# Exploring a nanobody interface with a Methyloceanibacter surface antigen domain

The target is a surface antigen domain-containing protein from Methyloceanibacter sp., and the sequence used here may be just one of its domains. The binding site spans a helix and the β-strands beside it, and the binder is a 122-residue nanobody.

Target sequence: MAAASEGQQLGLSELKARLDQSDRVAAVQALDLALSELGDGVTLVWQRPERGLVGRIKPVSAFRDDKSRVCRHVVYSLALGAYQRQIEGVACREPNGSWSLG

Starting nanobody: QVQLVESGGGVVQAGGSLRLSCAASGSISSILVMAWYRQAPGNVRRLVAAITLDPPLPNYEDSVRGRFTISRDNAENTVSLQMNSLKPEDTAIYYCNVRYRYAPNSKPTNSWGQGTQVTVSS

Co-folded model of the target and the binder:
Amino acid sequence: MAAASEGQQLGLSELKARLDQSDRVAAVQALDLALSELGDGVTLVWQRPERGLVGRIKPVSAFRDDKSRVCRHVVYSLALGAYQRQIEGVACREPNGSWSLG
Amino acid sequence: QVQLVESGGGVVQAGGSLRLSCAASGSISSILVMAWYRQAPGNVRRLVAAITLDPPLPNYEDSVRGRFTISRDNAENTVSLQMNSLKPEDTAIYYCNVRYRYAPNSKPTNSWGQGTQVTVSS
Repeated sequence: MAAASEGQQLGLSELKARLDQSDRVAAVQALDLALSELGDGVTLVWQRPERGLVGRIKPVSAFRDDKSRVCRHVVYSLALGAYQRQIEGVACREPNGSWSLG
Repeated sequence: QVQLVESGGGVVQAGGSLRLSCAASGSISSILVMAWYRQAPGNVRRLVAAITLDPPLPNYEDSVRGRFTISRDNAENTVSLQMNSLKPEDTAIYYCNVRYRYAPNSKPTNSWGQGTQVTVSS
């Protein structure tokens, strides 16, 4: 489980409750794209204007874990109406090319 | 094997607009992502914009957000990039990219176009 930022946990629960299935799929697809394709410090922005939803993803650094997987620190910001949440976490690349949250 | 054909590049003054288009053809089980990358001289190829599918959702590198719009033609495997308010730093070769599967549960594969030059003069 990726580490959450110092932000409000209640805000995260409320944000999660307001996301529909398509929002969740979009968030995960954008994360995979950012981790696979962006250099450190570059931000990917995605949005669903009809939902008032904006996501921002920035990979920050990379390292190898004790199993030699490539891992990346990532900052993920989601905004939905009045709710905003920033999450910092670590994801590691699996042999099949997917990313798993640490 | 998927073939990609880009079009729409050219020379334009700063502040101008161009629209790039890319058509994908060939045997495809499913398309996962259609994207535009660019490469300026002496730099690595970098993602500019991507549209994921199911649901179709645009994603942008932050420096082009608000100026560029990626869209997909629902009737065809065609992706376009509308580029407005162009700046000299947008000068690059723009490449179409498609990530797709040949068959259900196969590994995703990428195909690349040959590139189209965009030149923005001061």

Numbering runs sequentially along each chain and follows no antibody scheme. All structures are predicted, and the binding outcomes are computed from them rather than measured.

At the start, the nanobody's CDR2 loop touches both the helix and a strand. Its framework residues Tyr60 and Asp62 form backbone hydrogen bonds with target Val45 and Thr43. Each variant is built on and compared with the best design so far, called the reference, and its substitutions carry forward only if it does better.

## L53V

Binder Leu53, in CDR2, only grazes target Gln29. The L53V substitution is predicted to reduce affinity for the target. The variant cannot be placed on the target with confidence, and so faint a contact does not explain the loss.

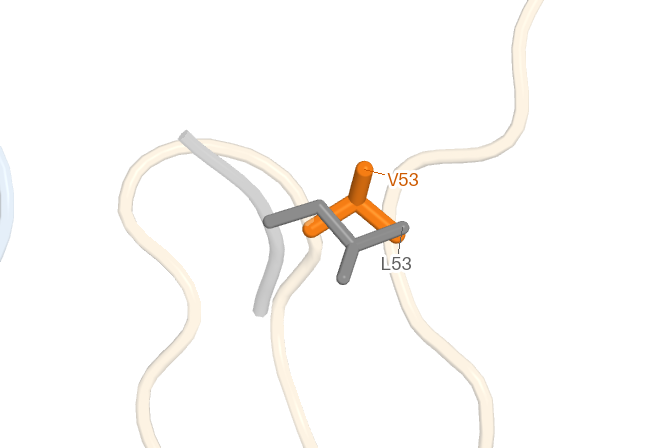
Close-up of L53V, with the old side chain gray and the new one orange; target residues, blue in these close-ups, are too distant to be drawn here. Dashes in these pictures mark polar contacts in a single prediction; the text counts only contacts that most of the models share.

## T52F+R101K+P104G

Binder Thr52, in CDR2, hydrogen-bonds to target Gln29 and rests against it. Arg101 and Pro104, in CDR3, make no lasting contact. For this binder, T52F+R101K+P104G greatly helps predicted binding, and all three substitutions enter the reference.

Phe52 gives up the hydrogen bond but lies against both Gln29 and Leu33 on the target helix, while Lys101 and Gly104 stay out of the interface. A ring covering the hydrophobic leucine is a plausible source of the gain, although this variant cannot separate the three changes.

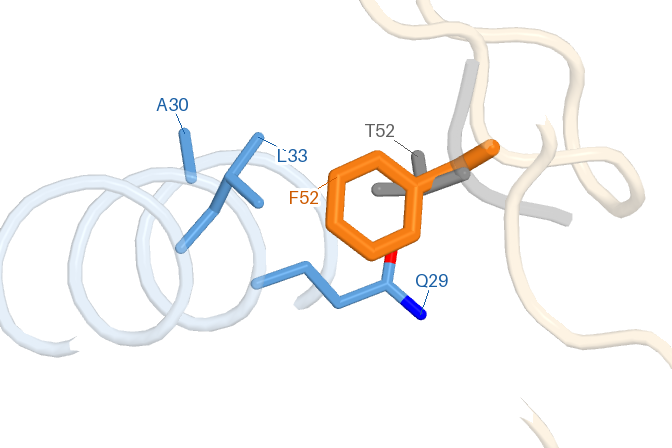
T52F with target Gln29, Ala30 and Leu33.

## F52L+L57F+P58S

In CDR2, Phe52 covers target Gln29 and Leu33, Leu57 meets target Ala26 and Trp46, and Pro58 brushes the target strand from Val45 to Gln47. Relative to the reference, F52L+L57F+P58S sharply reduces predicted binding.

No reliable bound arrangement emerges. Removing one ring, adding another and freeing the backbone from a proline may reshape the loop, but no single substitution can be blamed.

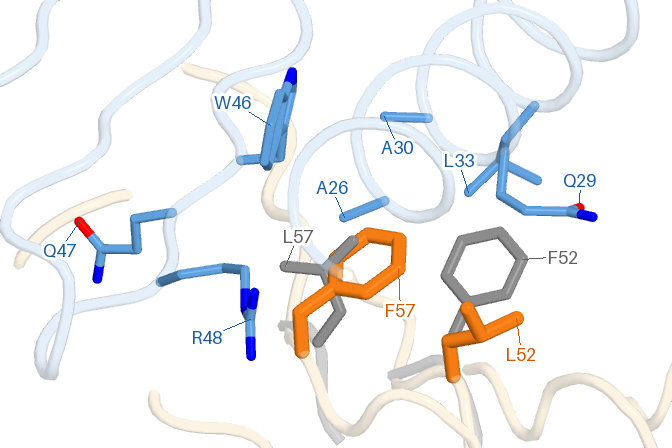
L57F and F52L with target residues including Ala26, Gln29, Leu33 and Trp46.

## F52I+L57N+P58V

The same binder residues change again: Phe52 on the target helix, Leu57 between helix and strand, and Pro58 beside the strand. Against the reference, the computed outcome is flat for binding.

Ile52 keeps target Gln29 but loses Leu33, and Asn57 keeps target Ala26 but loses Trp46. Meanwhile, Val58 settles against target Gln47 with a backbone hydrogen bond, binder Asp54 gains a backbone hydrogen bond to target Gln29, and binder Pro55 reaches target Ser22 and Val25. Gains and losses may simply cancel.

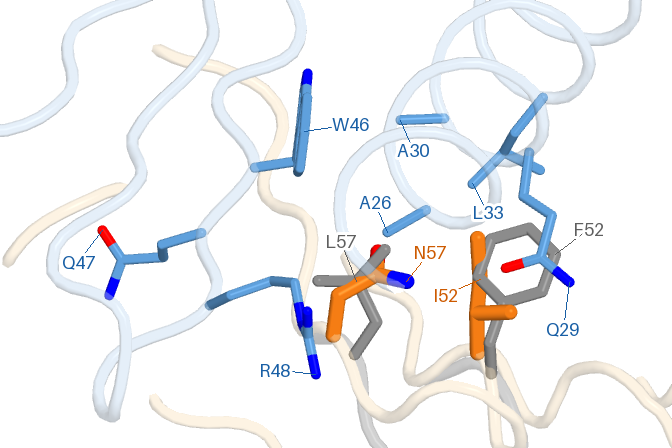
L57N and F52I with target residues including Ala26, Gln29, Leu33, Trp46 and Gln47.

## G104S

Binder Gly104, in CDR3, has no persistent contact with the target. The G104S substitution is neutral with respect to predicted affinity. Serine finds no partner either, which suggests that this position has little direct role in the interface.

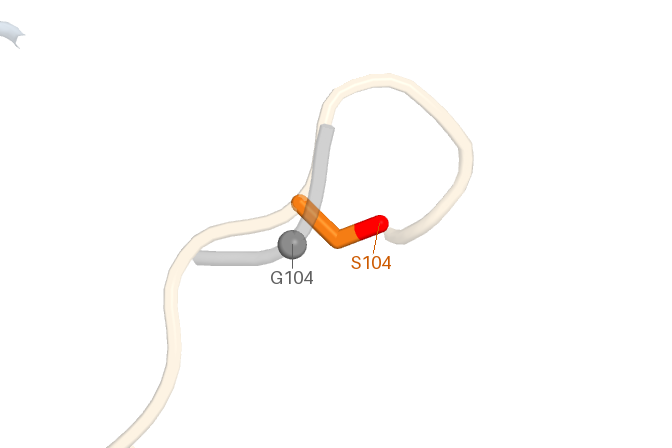
G104S, with no target residue near enough to draw.

## V33R

Binder Val33, in CDR1, makes no regular contact with the target. For this binder, V33R helps modelled binding by a wide margin, and the variant becomes the reference.

Arg33 lies against target Leu33 and forms a salt bridge with target Glu37. Arginine probably suits this spot because its long hydrocarbon stem reaches the leucine while its charged tip approaches acidic residues. CDR2 contacts shift too: Asp54 gains a backbone hydrogen bond to target Gln29 and Pro55 meets target Val25, although Asn59 loses target Trp46.

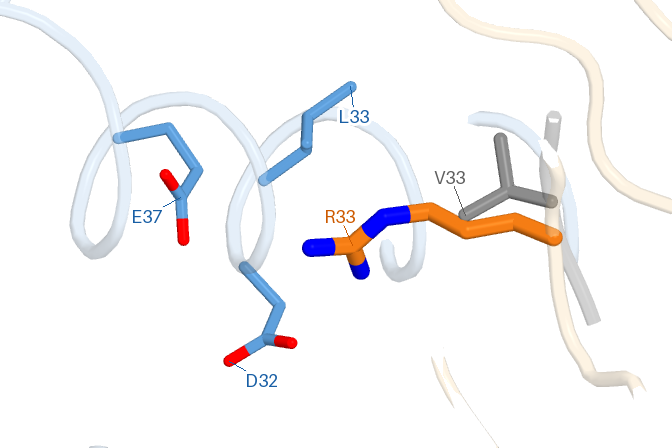
V33R with target Asp32, Leu33 and Glu37.

## F52M

The ring of binder Phe52 rests on target Gln29 and Leu33. What F52M does to predicted binding is reduce it severely.

Methionine touches the same two residues, and binder Arg33 even adds a salt bridge to target Asp32. However, binder Asp54 and Pro55 lose their contacts with the helix, and binder Arg99 comes near the like-charged target Arg93. A flexible chain may support the loop less well than a rigid ring, even with the same partners.

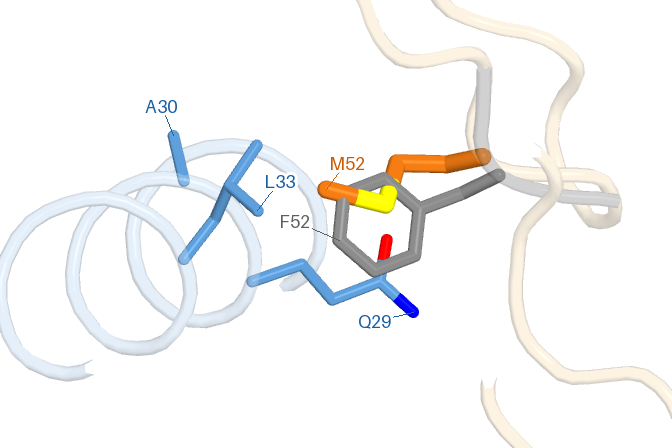
F52M with target Gln29, Ala30 and Leu33.

## D54L

Binder Asp54, in CDR2, makes a backbone hydrogen bond to target Gln29. Computed against the reference, D54L comes out level for binding.

Leucine keeps the bond, as might be expected if the side chain plays no part in it. The salt bridge between binder Arg33 and target Glu37 disappears at no apparent cost.

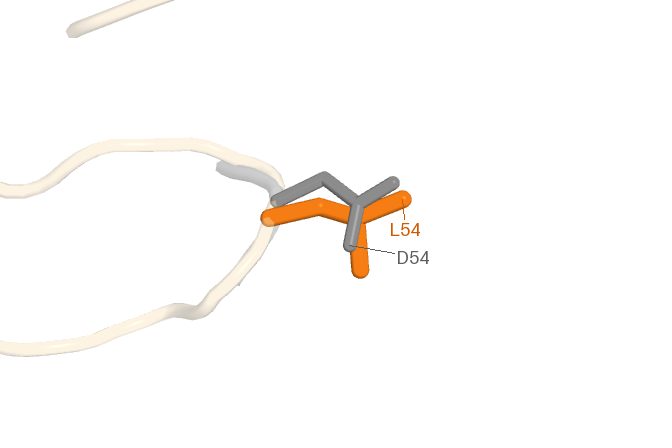
D54L, with no target residue close enough to show.

## R33I

In the reference, binder Arg33 leans on target Leu33 and pairs with target Glu37. The R33I substitution greatly reduces predicted affinity.

Isoleucine scarcely reaches the leucine. Binder Tyr37 also stops packing against target Glu37, and binder Asp54 and Pro55 lose their helix contacts. Like the original valine, isoleucine is uncharged and β-branched, and it seems too short to do arginine's job.

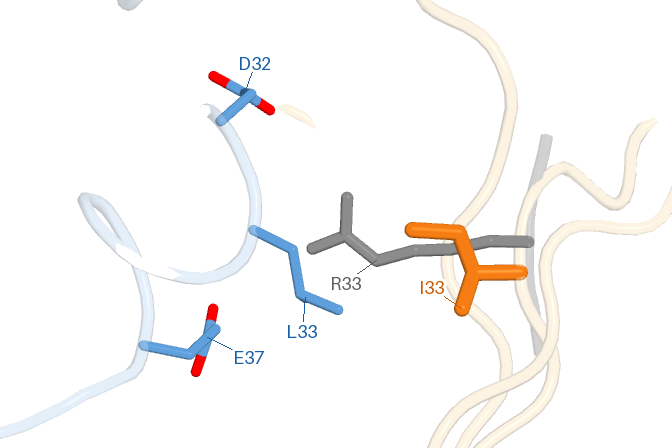
R33I with target Asp32, Leu33 and Glu37.

## P55F

Binder Pro55, in CDR2, sits against target Val25. For this binder, P55F strongly hinders predicted binding.

Phenylalanine touches more of the helix, spanning target Ser22, Val25 and Ala26. Yet the bond from binder Asp54 to target Gln29 is lost, and binder Arg99 approaches target Arg93. Proline's constrained backbone may hold a loop shape that matters more than extra hydrophobic contact.

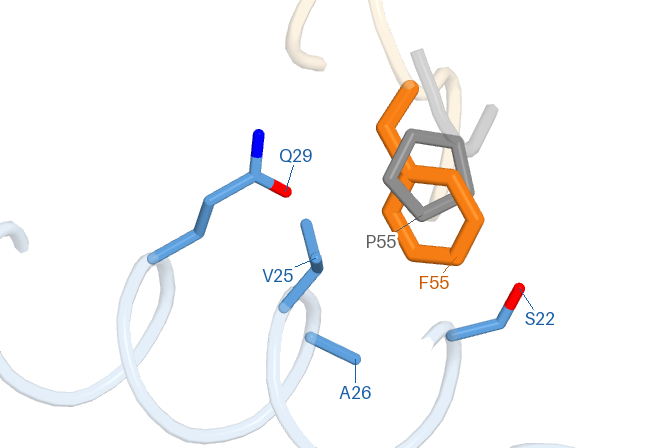
P55F with target Ser22, Val25, Ala26 and Gln29.

## L57T

In the current reference, binder Leu57 of CDR2 rests against target Arg48. What L57T does to modelled binding is improve it, and the substitution is carried forward.

Thr57 fits against target Ala26 and Trp46. Around it, binder Pro55 reaches target Ser22, binder Pro58 forms a backbone hydrogen bond with target Gln47, and binder Asn59 regains target Trp46. The smaller side chain probably lets CDR2 sit more snugly. The gain comes even though target Glu37 loses its salt bridge with binder Arg33 and its contact with binder Leu47.

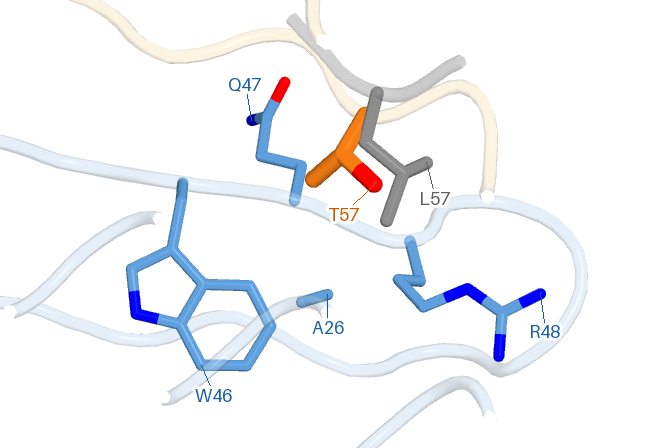
L57T with target Ala26, Trp46, Gln47 and Arg48.

## T57N

Binder Thr57 now spans target Ala26 on the helix and Trp46 on the strand. The computed outcome of T57N is negative for binding.

Asparagine keeps Ala26 and adds packing and a hydrogen bond with target Arg48, but it leaves Trp46. Threonine's methyl group may suit the tryptophan better than an amide does, and the new polar contact apparently fails to compensate.

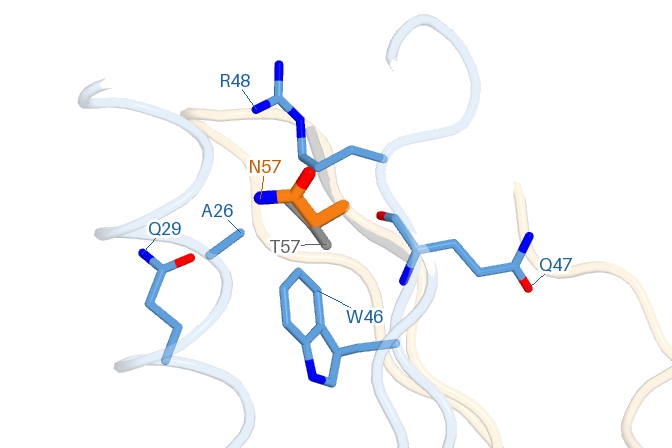
T57N with target residues including Ala26, Trp46 and Arg48.

## L32I+F52V+N59G

Binder Leu32, in CDR1, lightly touches target Gln29. In CDR2, Phe52 covers target Gln29 and Leu33, while Asn59 nestles among target Leu33, Leu44 and Trp46. Together, these substitutions reduce predicted affinity.

Ile32 has no lasting contact, Val52 retains only Gln29, and Gly59 merely skims the strand. Binder Pro55 picks up target Arg48, but binder Asp54 loses its hydrogen bond. The smaller side chains likely leave the hydrophobic patch poorly covered, though their separate effects are unknown.

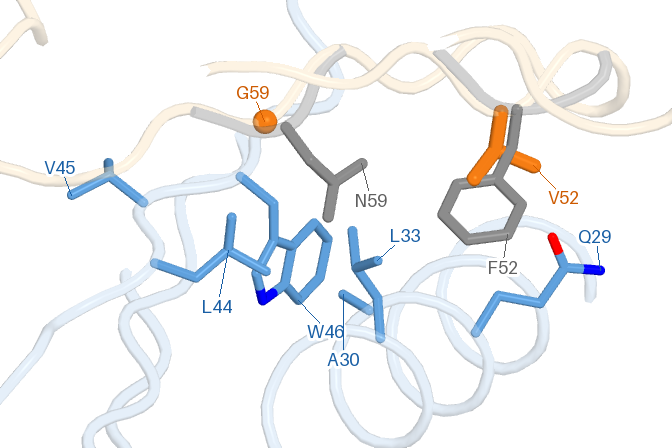
N59G and F52V with target residues including Gln29, Leu33, Leu44 and Trp46.

## D54S

Serine replaces binder Asp54, whose link to the target is the backbone hydrogen bond with Gln29. For this binder, D54S is predicted to be binding-neutral. The bond persists, and binder Pro58 adds packing against target Gln47. The negative charge at position 54 appears dispensable.

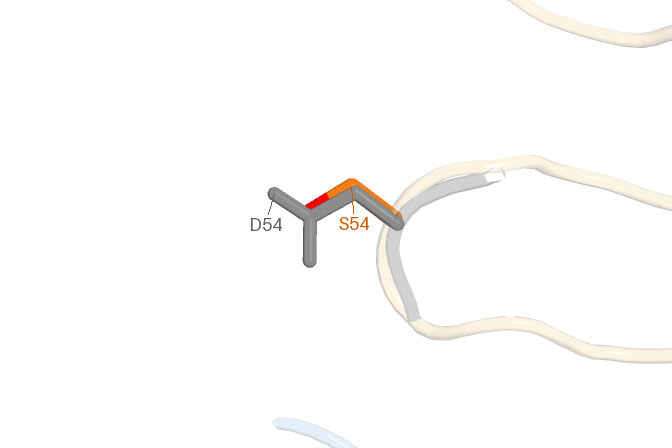
D54S, with no target residue near enough to draw.

## D54H

This variant puts a histidine ring in place of binder Asp54, the hydrogen-bond partner of target Gln29. Relative to the reference, D54H does essentially nothing to computed binding. His54 makes the same backbone bond, suggesting that there is room for a larger side chain.

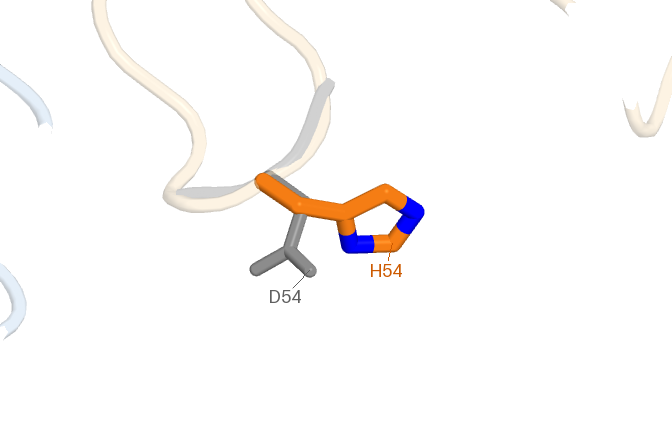
D54H, with no target residue close enough to show.

## N59Y

Binder Asn59, in CDR2, contacts target Leu33, Leu44 and Trp46 where helix and strand meet. Computed against the reference, N59Y is unfavorable for binding.

Tyrosine keeps those partners, adds target Ala30, and hydrogen-bonds to target Gln29 and the backbone of Ala26. Binder Arg33 and Leu47 also regain target Glu37. However, binder Thr57 loses target Ala26, and the backbone bond between binder Pro58 and target Gln47 breaks. The bulky ring may win its contacts by displacing its neighbors.

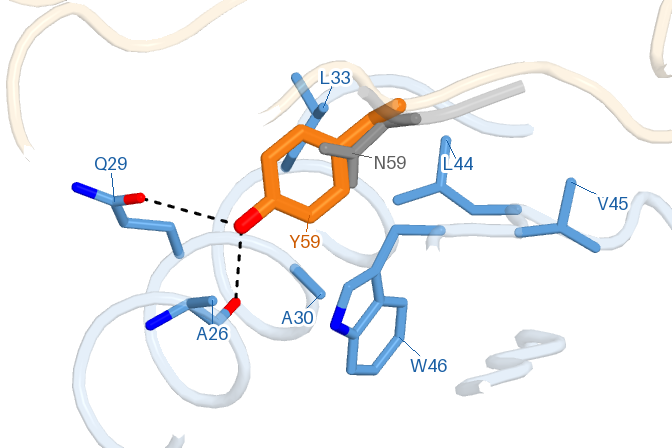
N59Y with target residues including Ala26, Gln29, Ala30, Leu33, Leu44 and Trp46.

## D54Y

Binder Asp54, with its backbone bond to target Gln29, becomes tyrosine. The D54Y substitution is neutral with respect to expected affinity. The bond survives and the ring adds no contact, so the side chain probably points away from the target.

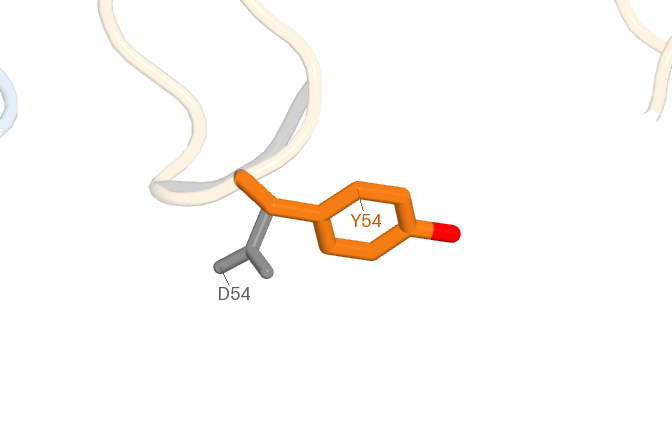
D54Y, with no target residue near enough to draw.

## F52Y

This substitution adds a hydroxyl to binder Phe52, which lies on target Gln29 and Leu33. For this binder, F52Y leaves predicted binding about the same, so phenylalanine stays.

Tyr52 still rests on Gln29 and now hydrogen-bonds to its backbone, but no longer packs against Leu33. The polar gain may balance the hydrophobic loss.

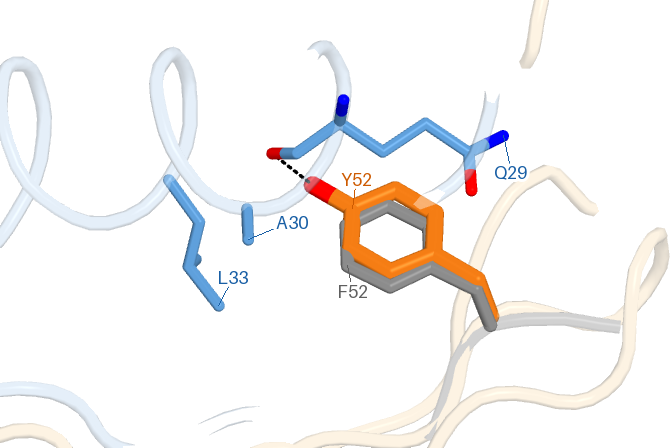
F52Y with target Gln29, Ala30 and Leu33.

## The final design: V33R+T52F+L57T+R101K+P104G

The best design overall carries these five substitutions. It is predicted to bind far better than the starting nanobody, and its interface is modelled with confidence.

Final sequence: QVQLVESGGGVVQAGGSLRLSCAASGSISSILRMAWYRQAPGNVRRLVAAIFLDPPTPNYEDSVRGRFTISRDNAENTVSLQMNSLKPEDTAIYYCNVRYKYAGNSKPTNSWGQGTQVTVSS

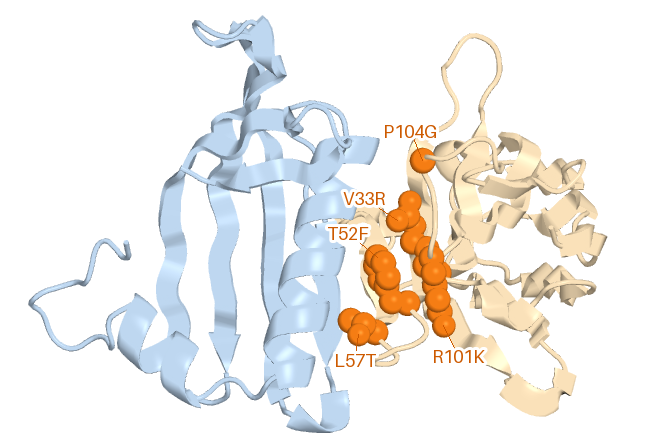
The whole final complex, with the target pale blue, the binder pale orange and the side chains that differ from the start as orange spheres.

## What this target wants from a binder

The predictions favor a binder that pairs with the target strand's backbone while covering the hydrophobic surface around target Leu33 and Trp46. Binder Pro58, Tyr60 and Asp62 supply the pairing, to target Gln47, Val45 and Thr43. Framework side chains, never varied here, add to the interface: Tyr37 hydrogen-bonds to target Glu37, Leu47 meets target Leu33 and Leu38, and Asp62 forms a salt bridge with target Arg56.

At binder position 33, the predictions strongly favor long, positively charged arginine over valine or isoleucine. Its salt bridge comes and goes among good designs, so its reach to target Leu33 may matter more. Position 52 does well with an aromatic ring, either phenylalanine or tyrosine, and poorly with methionine, while isoleucine holds level in a variant with two other changes. Position 57 favors compact threonine over leucine or asparagine. Proline at 55 and asparagine at 59 are worth keeping.

Binder position 54 accepts every side chain tried, but its backbone hydrogen bond to target Gln29 vanishes in several weaker variants and may mark a well-seated loop. The predictions argue against large rings at binder positions 55 and 59, where extra contacts come with the loss of a neighboring backbone bond. Overall, they favor side chains that let the whole of CDR2 lie against both helix and strand.